Scientist: What surface does this minibinder cover on the phage PhiH1 repressor protein? Here are the sequences.

Target: MVERVRWMAPVDYEIMLFFDEHPILVSPRVLGANIDYDRQYVSKRCRTLSDAGLLTAVDTGLYQLTDTGRTYLEGDLDVSELEPED

Starting binder: SDEAYYRFEQKRTSKKLLRNGGVSDEKIKAFMQALAESRKPLDITEELVEKILKLSPEEVKAEARELLQ

Folding the sequences together gives this model.
């Protein structure tokens, strides 16, 4: 069984899936429209994913995938590297 | 729901298994495109990897679509 990252919400997986398919720079508005989630909620999750090192914010509220995020998507990052110390 | 998590994990593990089996990036991309179109799980066996190694990228995409029906 694959260990699940405790703090990640379902929307986070949808966001990561979007960036896996579309490795581009997008706003939470564009993301929300594409994954059918509320814009404000997506914005909050993008900040959380950025704080975790999976996304990076670029200027005026745009986000893109980091190298760490790409490594996670490729299956080469240990889930423990994304969890805070217990 | 857990559906997003399982779709995400299927994608991650599928990429890793194919890469470890020596499948080229082009074939991995073709396979993953078909997998993304489906929401069904697919076990990547050694037999499937061996078959993919013998196929072109277009054949890989078609084969994956057939398996995921």
């Amino acid at each position: 069984m694959v260990e699940r990252v405790r703090w990640m919400a379902p929307v986070d997986y949808e966001i990561m899936l979007f960036f896996d398919e579309h490795p581009i720079l997008v706003s939470p508005r564009v993301l929300g429209a594409n994954i059918d989630y509320d814009r404000q909620y997506v914005s909050k999750r993008c900040r959380t994913l950025s704080d975790a090192g999976l996304l990076t914010a670029v200027d005026t509220g745009l986000y893109q995938l980091t190298d760490t995020g790409r490594t996670y998507l490729e299956g080469d990052l240990d889930v423990s590297e994304l969890e805070p110390e217990d | 729901s857990d559906e997003a998590y399982y779709r995400f994990e299927q994608k991650r593990t599928s990429k890793k298994l194919l890469r470890n089996g020596g499948v080229s990036d082009e074939k991995i991309k073709a396979f993953m495109q078909a997998l993304a179109e489906s929401r069904k799980p697919l076990d990547i066996t050694e037999e499937l990897v061996e078959k993919i190694l013998k196929l072109s990228p277009e054949e890989v995409k078609a084969e994956a679509r057939e398996l995921l029906q």

Colleague: It covers a mostly helical patch of tyrosines, leucines and methionine, bordered by acidic side chains and loops. The 69-residue binder lays its first helix across it. The structures are computed, and every verdict on binding rests on a prediction rather than a measurement.

Scientist: With the starting design as the current lead, what does changing binder arginine 19 to methionine do?

Colleague: The modelled interface deteriorates. Arg19, in the first helix, forms a salt bridge with target Glu74 and a hydrogen bond to its backbone. The variant cannot be placed reliably, plausibly because methionine's side chain offers neither interaction.

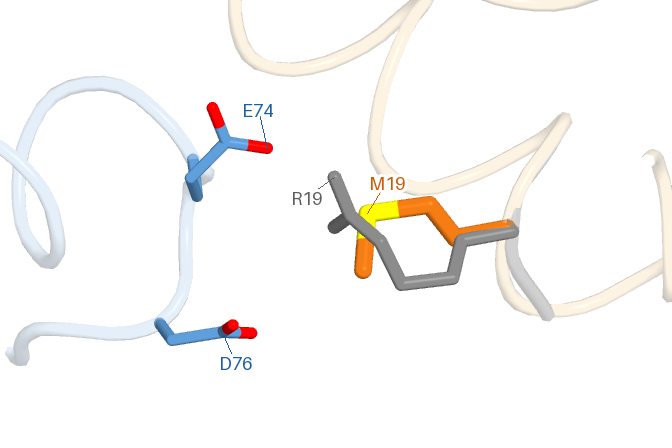
Arginine 19 to methionine, overlaid on the earlier pose, with the old side chain gray, the new one orange, and target Glu74 and Asp76 blue. Here and below, any dashes link polar atoms that lie close in one sampled model; the discussion ignores those that don't recur across predictions.

Scientist: And arginine 19 to glutamine?

Colleague: This is also predicted to weaken binding, and no dependable pose emerges. Glutamine can donate hydrogen bonds but is shorter and neutral, so polarity alone seems insufficient beside target Glu74.

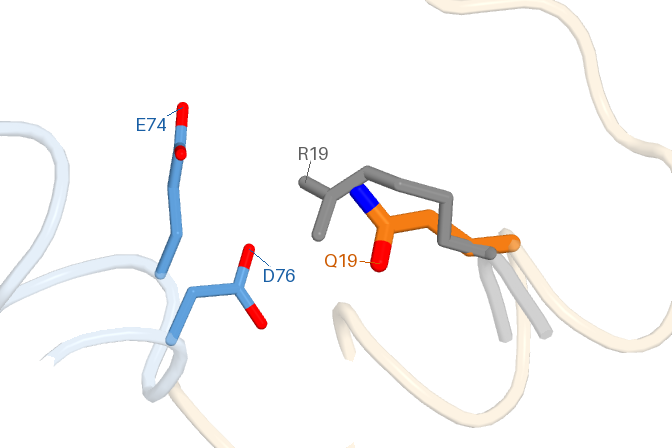
Arginine 19 to glutamine, with target Glu74 and Asp76.

Scientist: What about lysine 16 to arginine?

Colleague: Predicted binding is about the same, so Lys16 stays. Its hydrogen bond to the backbone of target Gly75 gives way to arginine resting against that residue. Either positive side chain appears acceptable.

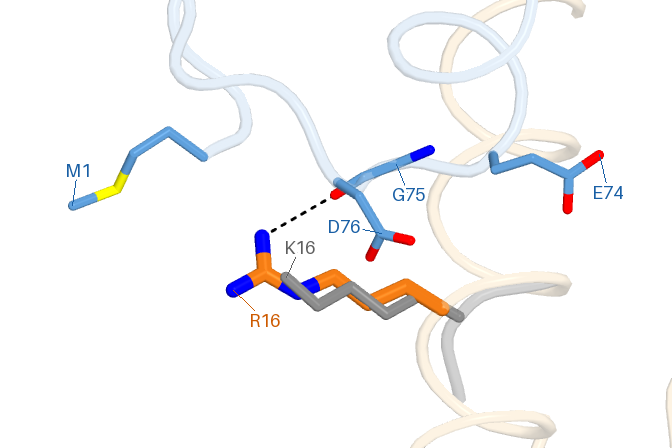
Lysine 16 to arginine, with target Glu74, Gly75 and Asp76.

Scientist: How does lysine 15 to leucine fare?

Colleague: It weakens predicted binding. Lys15 forms salt bridges with both Asp20 and Glu74 on the target. With leucine the binder's placement becomes uncertain, probably because a hydrocarbon cannot pair with those acids.

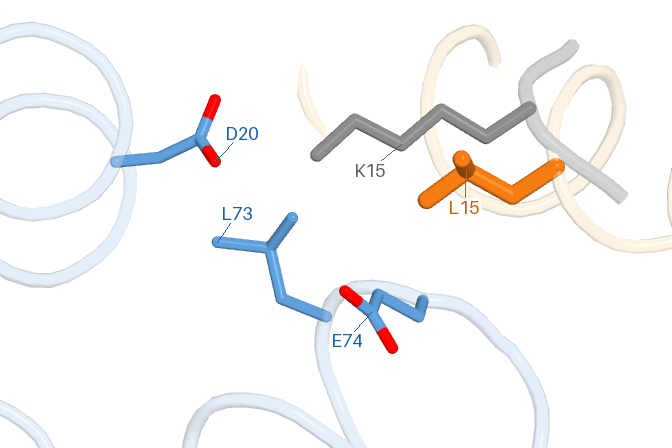
Lysine 15 to leucine, with target Asp20, Leu73 and Glu74.

Scientist: Near the start of the helix, what comes of aspartate 2 to tryptophan?

Colleague: The modelled interface holds level, and the mutation is not kept. A salt bridge to target Arg4 is exchanged for packing against Arg4 and Pro10, apparently an even trade.

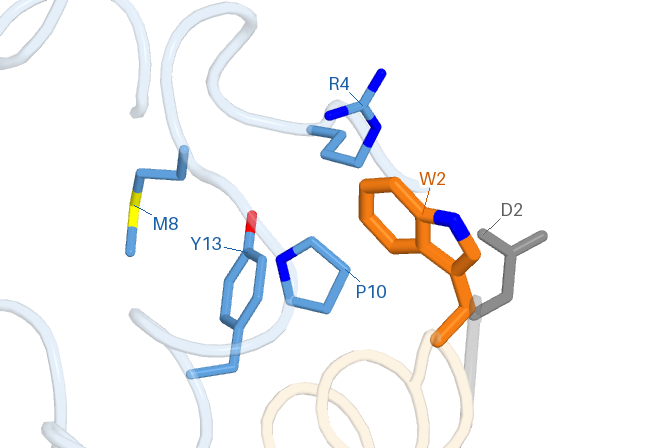
Aspartate 2 to tryptophan, with target Arg4, Pro10 and Tyr13.

Scientist: And alanine 4 to tryptophan?

Colleague: The modelled interface deteriorates sharply. Ala4 sits against target Glu14, and the variant has no trustworthy pose. The large double ring probably cannot fit where the helices approach each other.

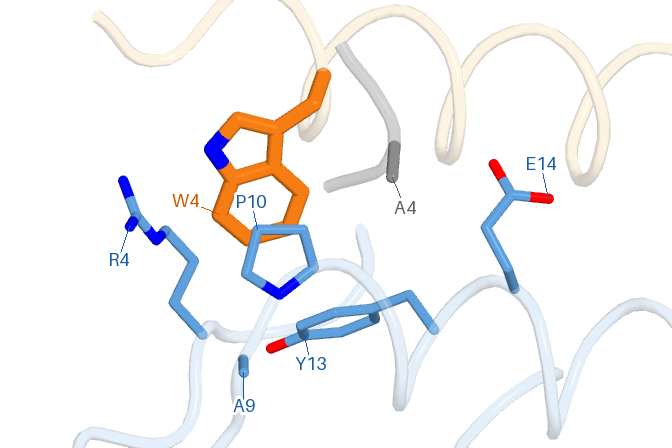
Alanine 4 to tryptophan, with target Pro10, Tyr13 and Glu14.

Scientist: What about alanine 4 to isoleucine?

Colleague: Predicted binding hardly changes, so Ala4 remains. Isoleucine touches target Pro10 as well as Glu14, while binder Arg7 loses contact with target Leu17. There seems to be room for moderate bulk, without net benefit.

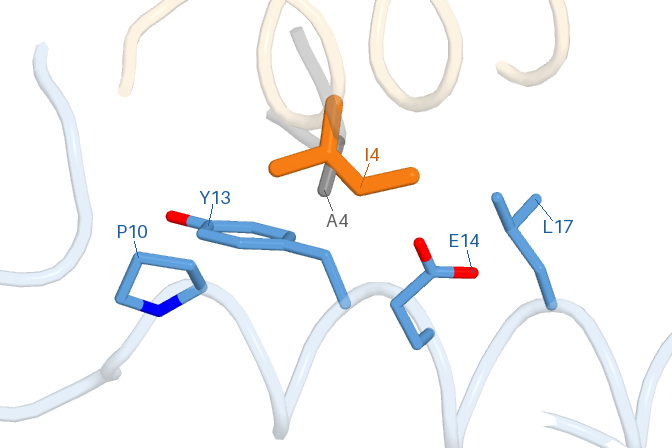
Alanine 4 to isoleucine, with target Pro10, Glu14 and Leu17.

Scientist: What happens in the trial of phenylalanine 8 to methionine?

Colleague: The modelled interface improves, and this becomes the current lead. Both side chains nestle among target Tyr13, Met16, Leu17, Tyr72 and Leu73, but binder Lys15 now gains a hydrogen bond to the backbone of target Leu73. Flexible methionine may fill this hydrophobic patch while letting the helix settle more comfortably than a rigid ring does.

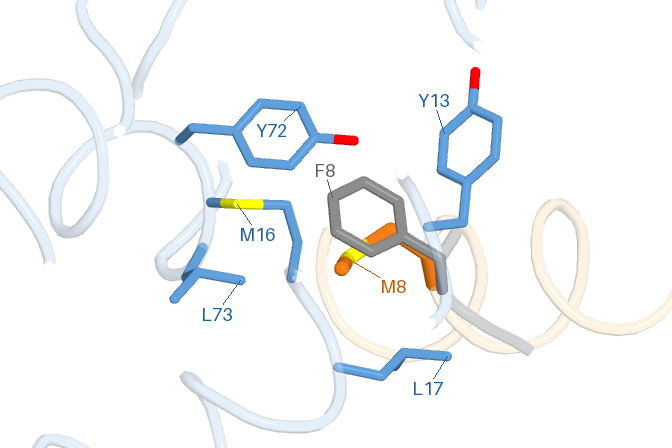
Phenylalanine 8 to methionine, with target Tyr13, Met16, Leu17, Tyr72 and Leu73.

Scientist: On that background, what does glutamate 9 to aspartate do?

Colleague: Binding is predicted to weaken. Glu9 only grazes target Val2 and Tyr72, whereas the shorter aspartate lies against Val2 and hydrogen bonds to its backbone. Those added contacts leave the decline unexplained.

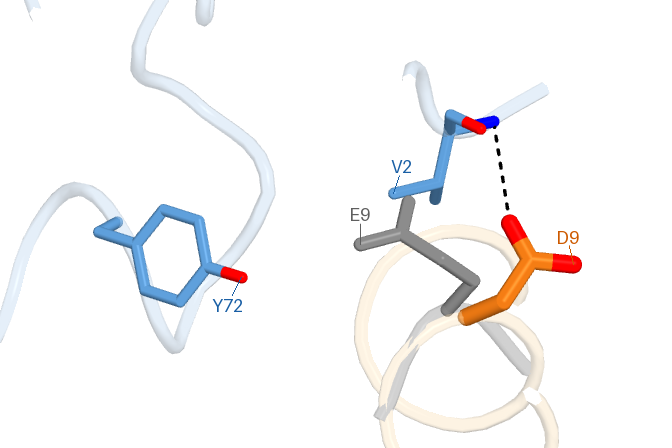
Glutamate 9 to aspartate, with target Val2 and Tyr72.

Scientist: And methionine 8 to tryptophan?

Colleague: Predicted binding weakens greatly. Methionine's fit in the hydrophobic patch gives way to an unresolved placement. Since phenylalanine is accommodated, tryptophan probably exceeds the available space or has the wrong shape.

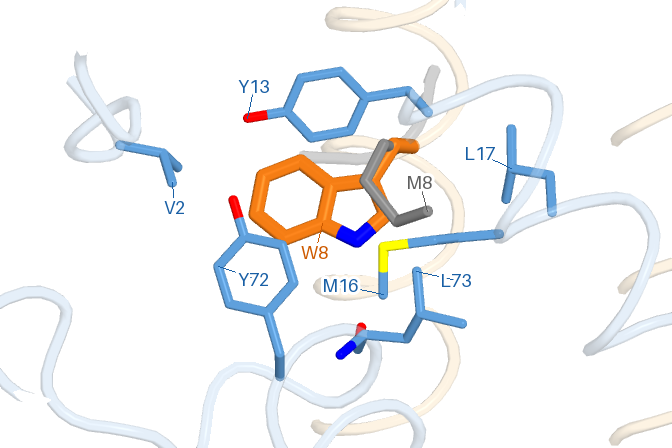
Methionine 8 to tryptophan, with target Tyr13, Met16, Leu17, Tyr72 and Leu73.

Scientist: How about arginine 12 to proline?

Colleague: The modelled interface deteriorates severely, with no reliable pose. Arg12 hydrogen bonds to the backbones of target Tyr72 and Leu77 and lies along Tyr72, Leu73 and Gly75. Proline cannot supply those bonds and may also distort the binder's helix.

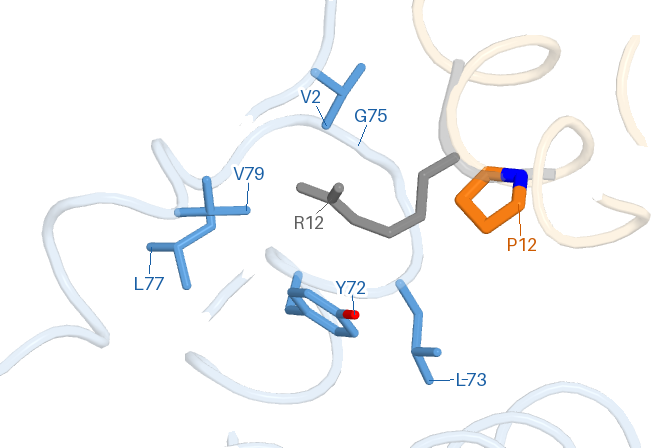
Arginine 12 to proline, overlaid on the earlier pose, with target Tyr72, Leu73, Gly75 and Leu77.

Scientist: What does arginine 19 to asparagine give?

Colleague: Much weaker predicted binding. In the current lead, Arg19 pairs with target Asp76 as well as Glu74, and the variant cannot be positioned with confidence. All three neutral replacements fare worse, suggesting that this acidic loop favors a long, positive side chain.

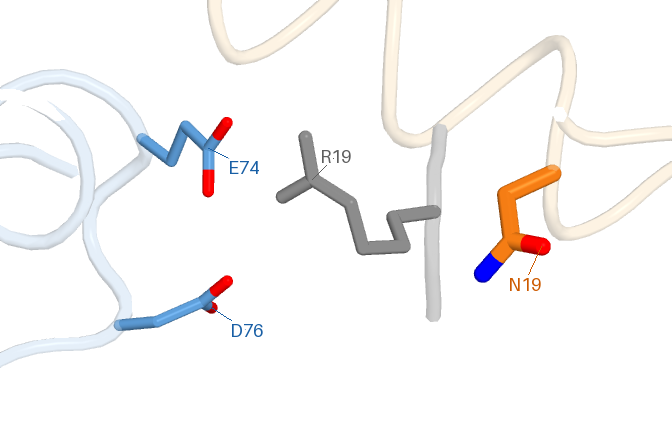
Arginine 19 to asparagine, with target Glu74 and Asp76.

Scientist: And glutamate 9 to leucine?

Colleague: The modelled interface deteriorates markedly. Glutamate's light touch is gone, and leucine finds no lasting partner. Binder Met8 loses target Met16, while binder Arg12 gives up its Tyr72 packing and Leu77 hydrogen bond, instead touching target Glu74 and bonding to the Leu73 backbone. Binder Ala4 picks up target Tyr13. The harm may therefore be indirect, through a shift in how the helix sits.

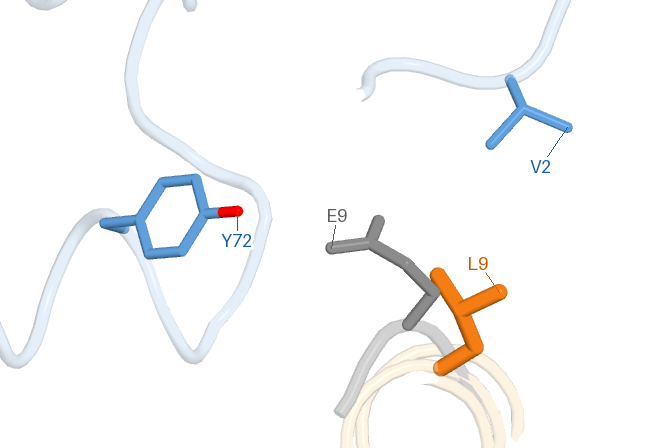
Glutamate 9 to leucine, with target Val2 and Tyr72.

Scientist: What about lysine 11 to arginine?

Colleague: It is predicted to strengthen binding and joins Met8 in the current lead. Lysine forms salt bridges with target Asp20 and Glu21, arginine only with Asp20. Its broad charged group might pair more favorably there, but the contacts alone do not explain the gain.

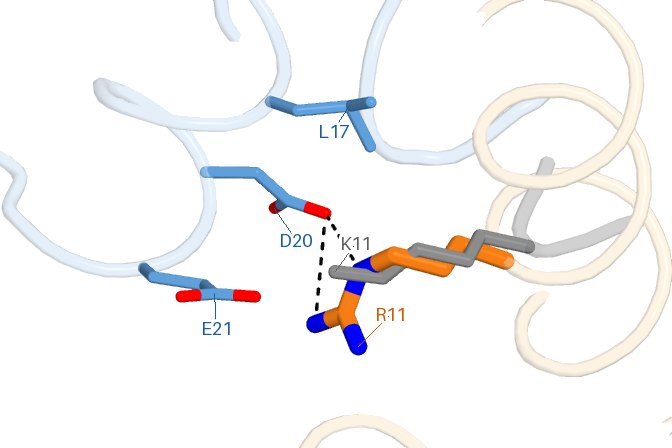
Lysine 11 to arginine, with target Leu17, Asp20 and Glu21.

Scientist: How does arginine 7 to tyrosine turn out?

Colleague: The modelled interface improves, and the mutation is carried forward. Tyrosine keeps the contact with target Leu17 but gives up the salt bridge to Glu14, which now pairs with Arg39 from a binder loop. The ring may suit leucine better, while the acid still has a partner.

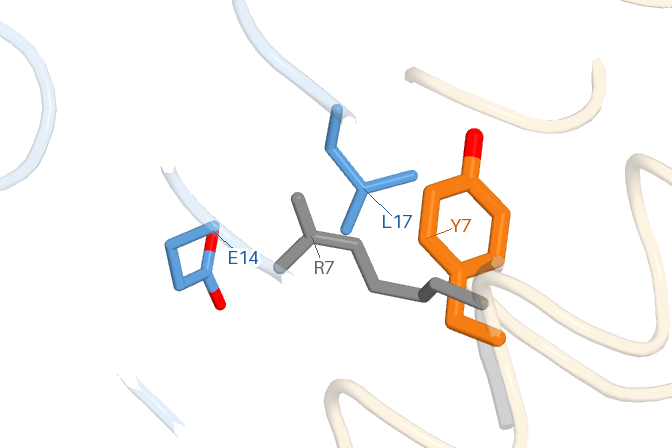
Arginine 7 to tyrosine, with target Glu14 and Leu17.

Scientist: And methionine 8 to arginine?

Colleague: Binding is expected to weaken drastically, so Met8 stays. No convincing pose replaces methionine's packing among the target's tyrosines and leucines, probably because burying a charge there is costly.

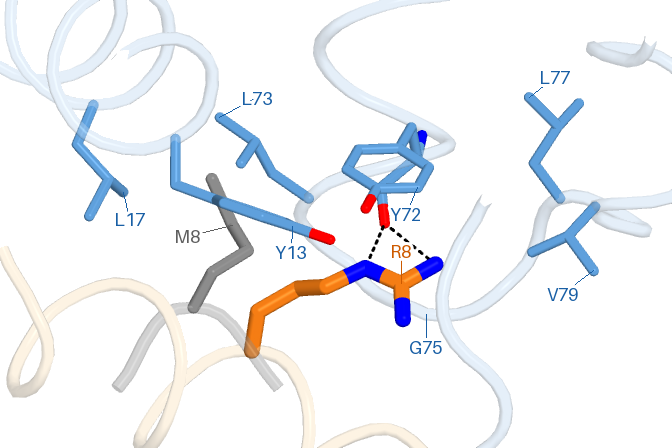
Methionine 8 to arginine, with target Tyr13, Leu17, Tyr72 and Leu73.

Scientist: Which variant ranks highest overall?

Colleague: The one combining phenylalanine 8 to methionine, lysine 11 to arginine and arginine 7 to tyrosine. Its interface is confidently modelled and ranks far above the starting one.

Final binder: SDEAYYYMEQRRTSKKLLRNGGVSDEKIKAFMQALAESRKPLDITEELVEKILKLSPEEVKAEARELLQ

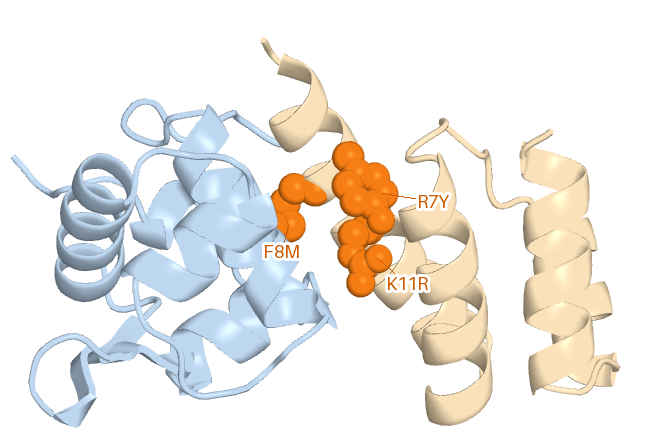
The final complex, with the target pale blue, the binder pale orange, and the changed side chains Tyr7, Met8 and Arg11 as orange spheres.

Scientist: So what does this target want from a binder?

Colleague: The predictions favor a helix with a hydrophobic center and positive side chains alongside it. Binder Met8 fills the central patch, with Tyr7 against target Leu17 and Tyr5, never varied, against target Arg4 and Tyr13. Binder Arg11, Lys15 and Arg19 meet the acidic rim of Asp20, Glu74 and Asp76, while Arg12 bonds to the target backbone and Arg39 pairs with target Glu14. Binder positions 2 and 16 tolerate the alternatives tried, and position 4 accepts alanine or isoleucine.

They also favor keeping Glu9 despite its sparse contacts, and avoiding tryptophan at 4 or 8, arginine at 8, proline at 12, and neutral replacements at 15 or 19.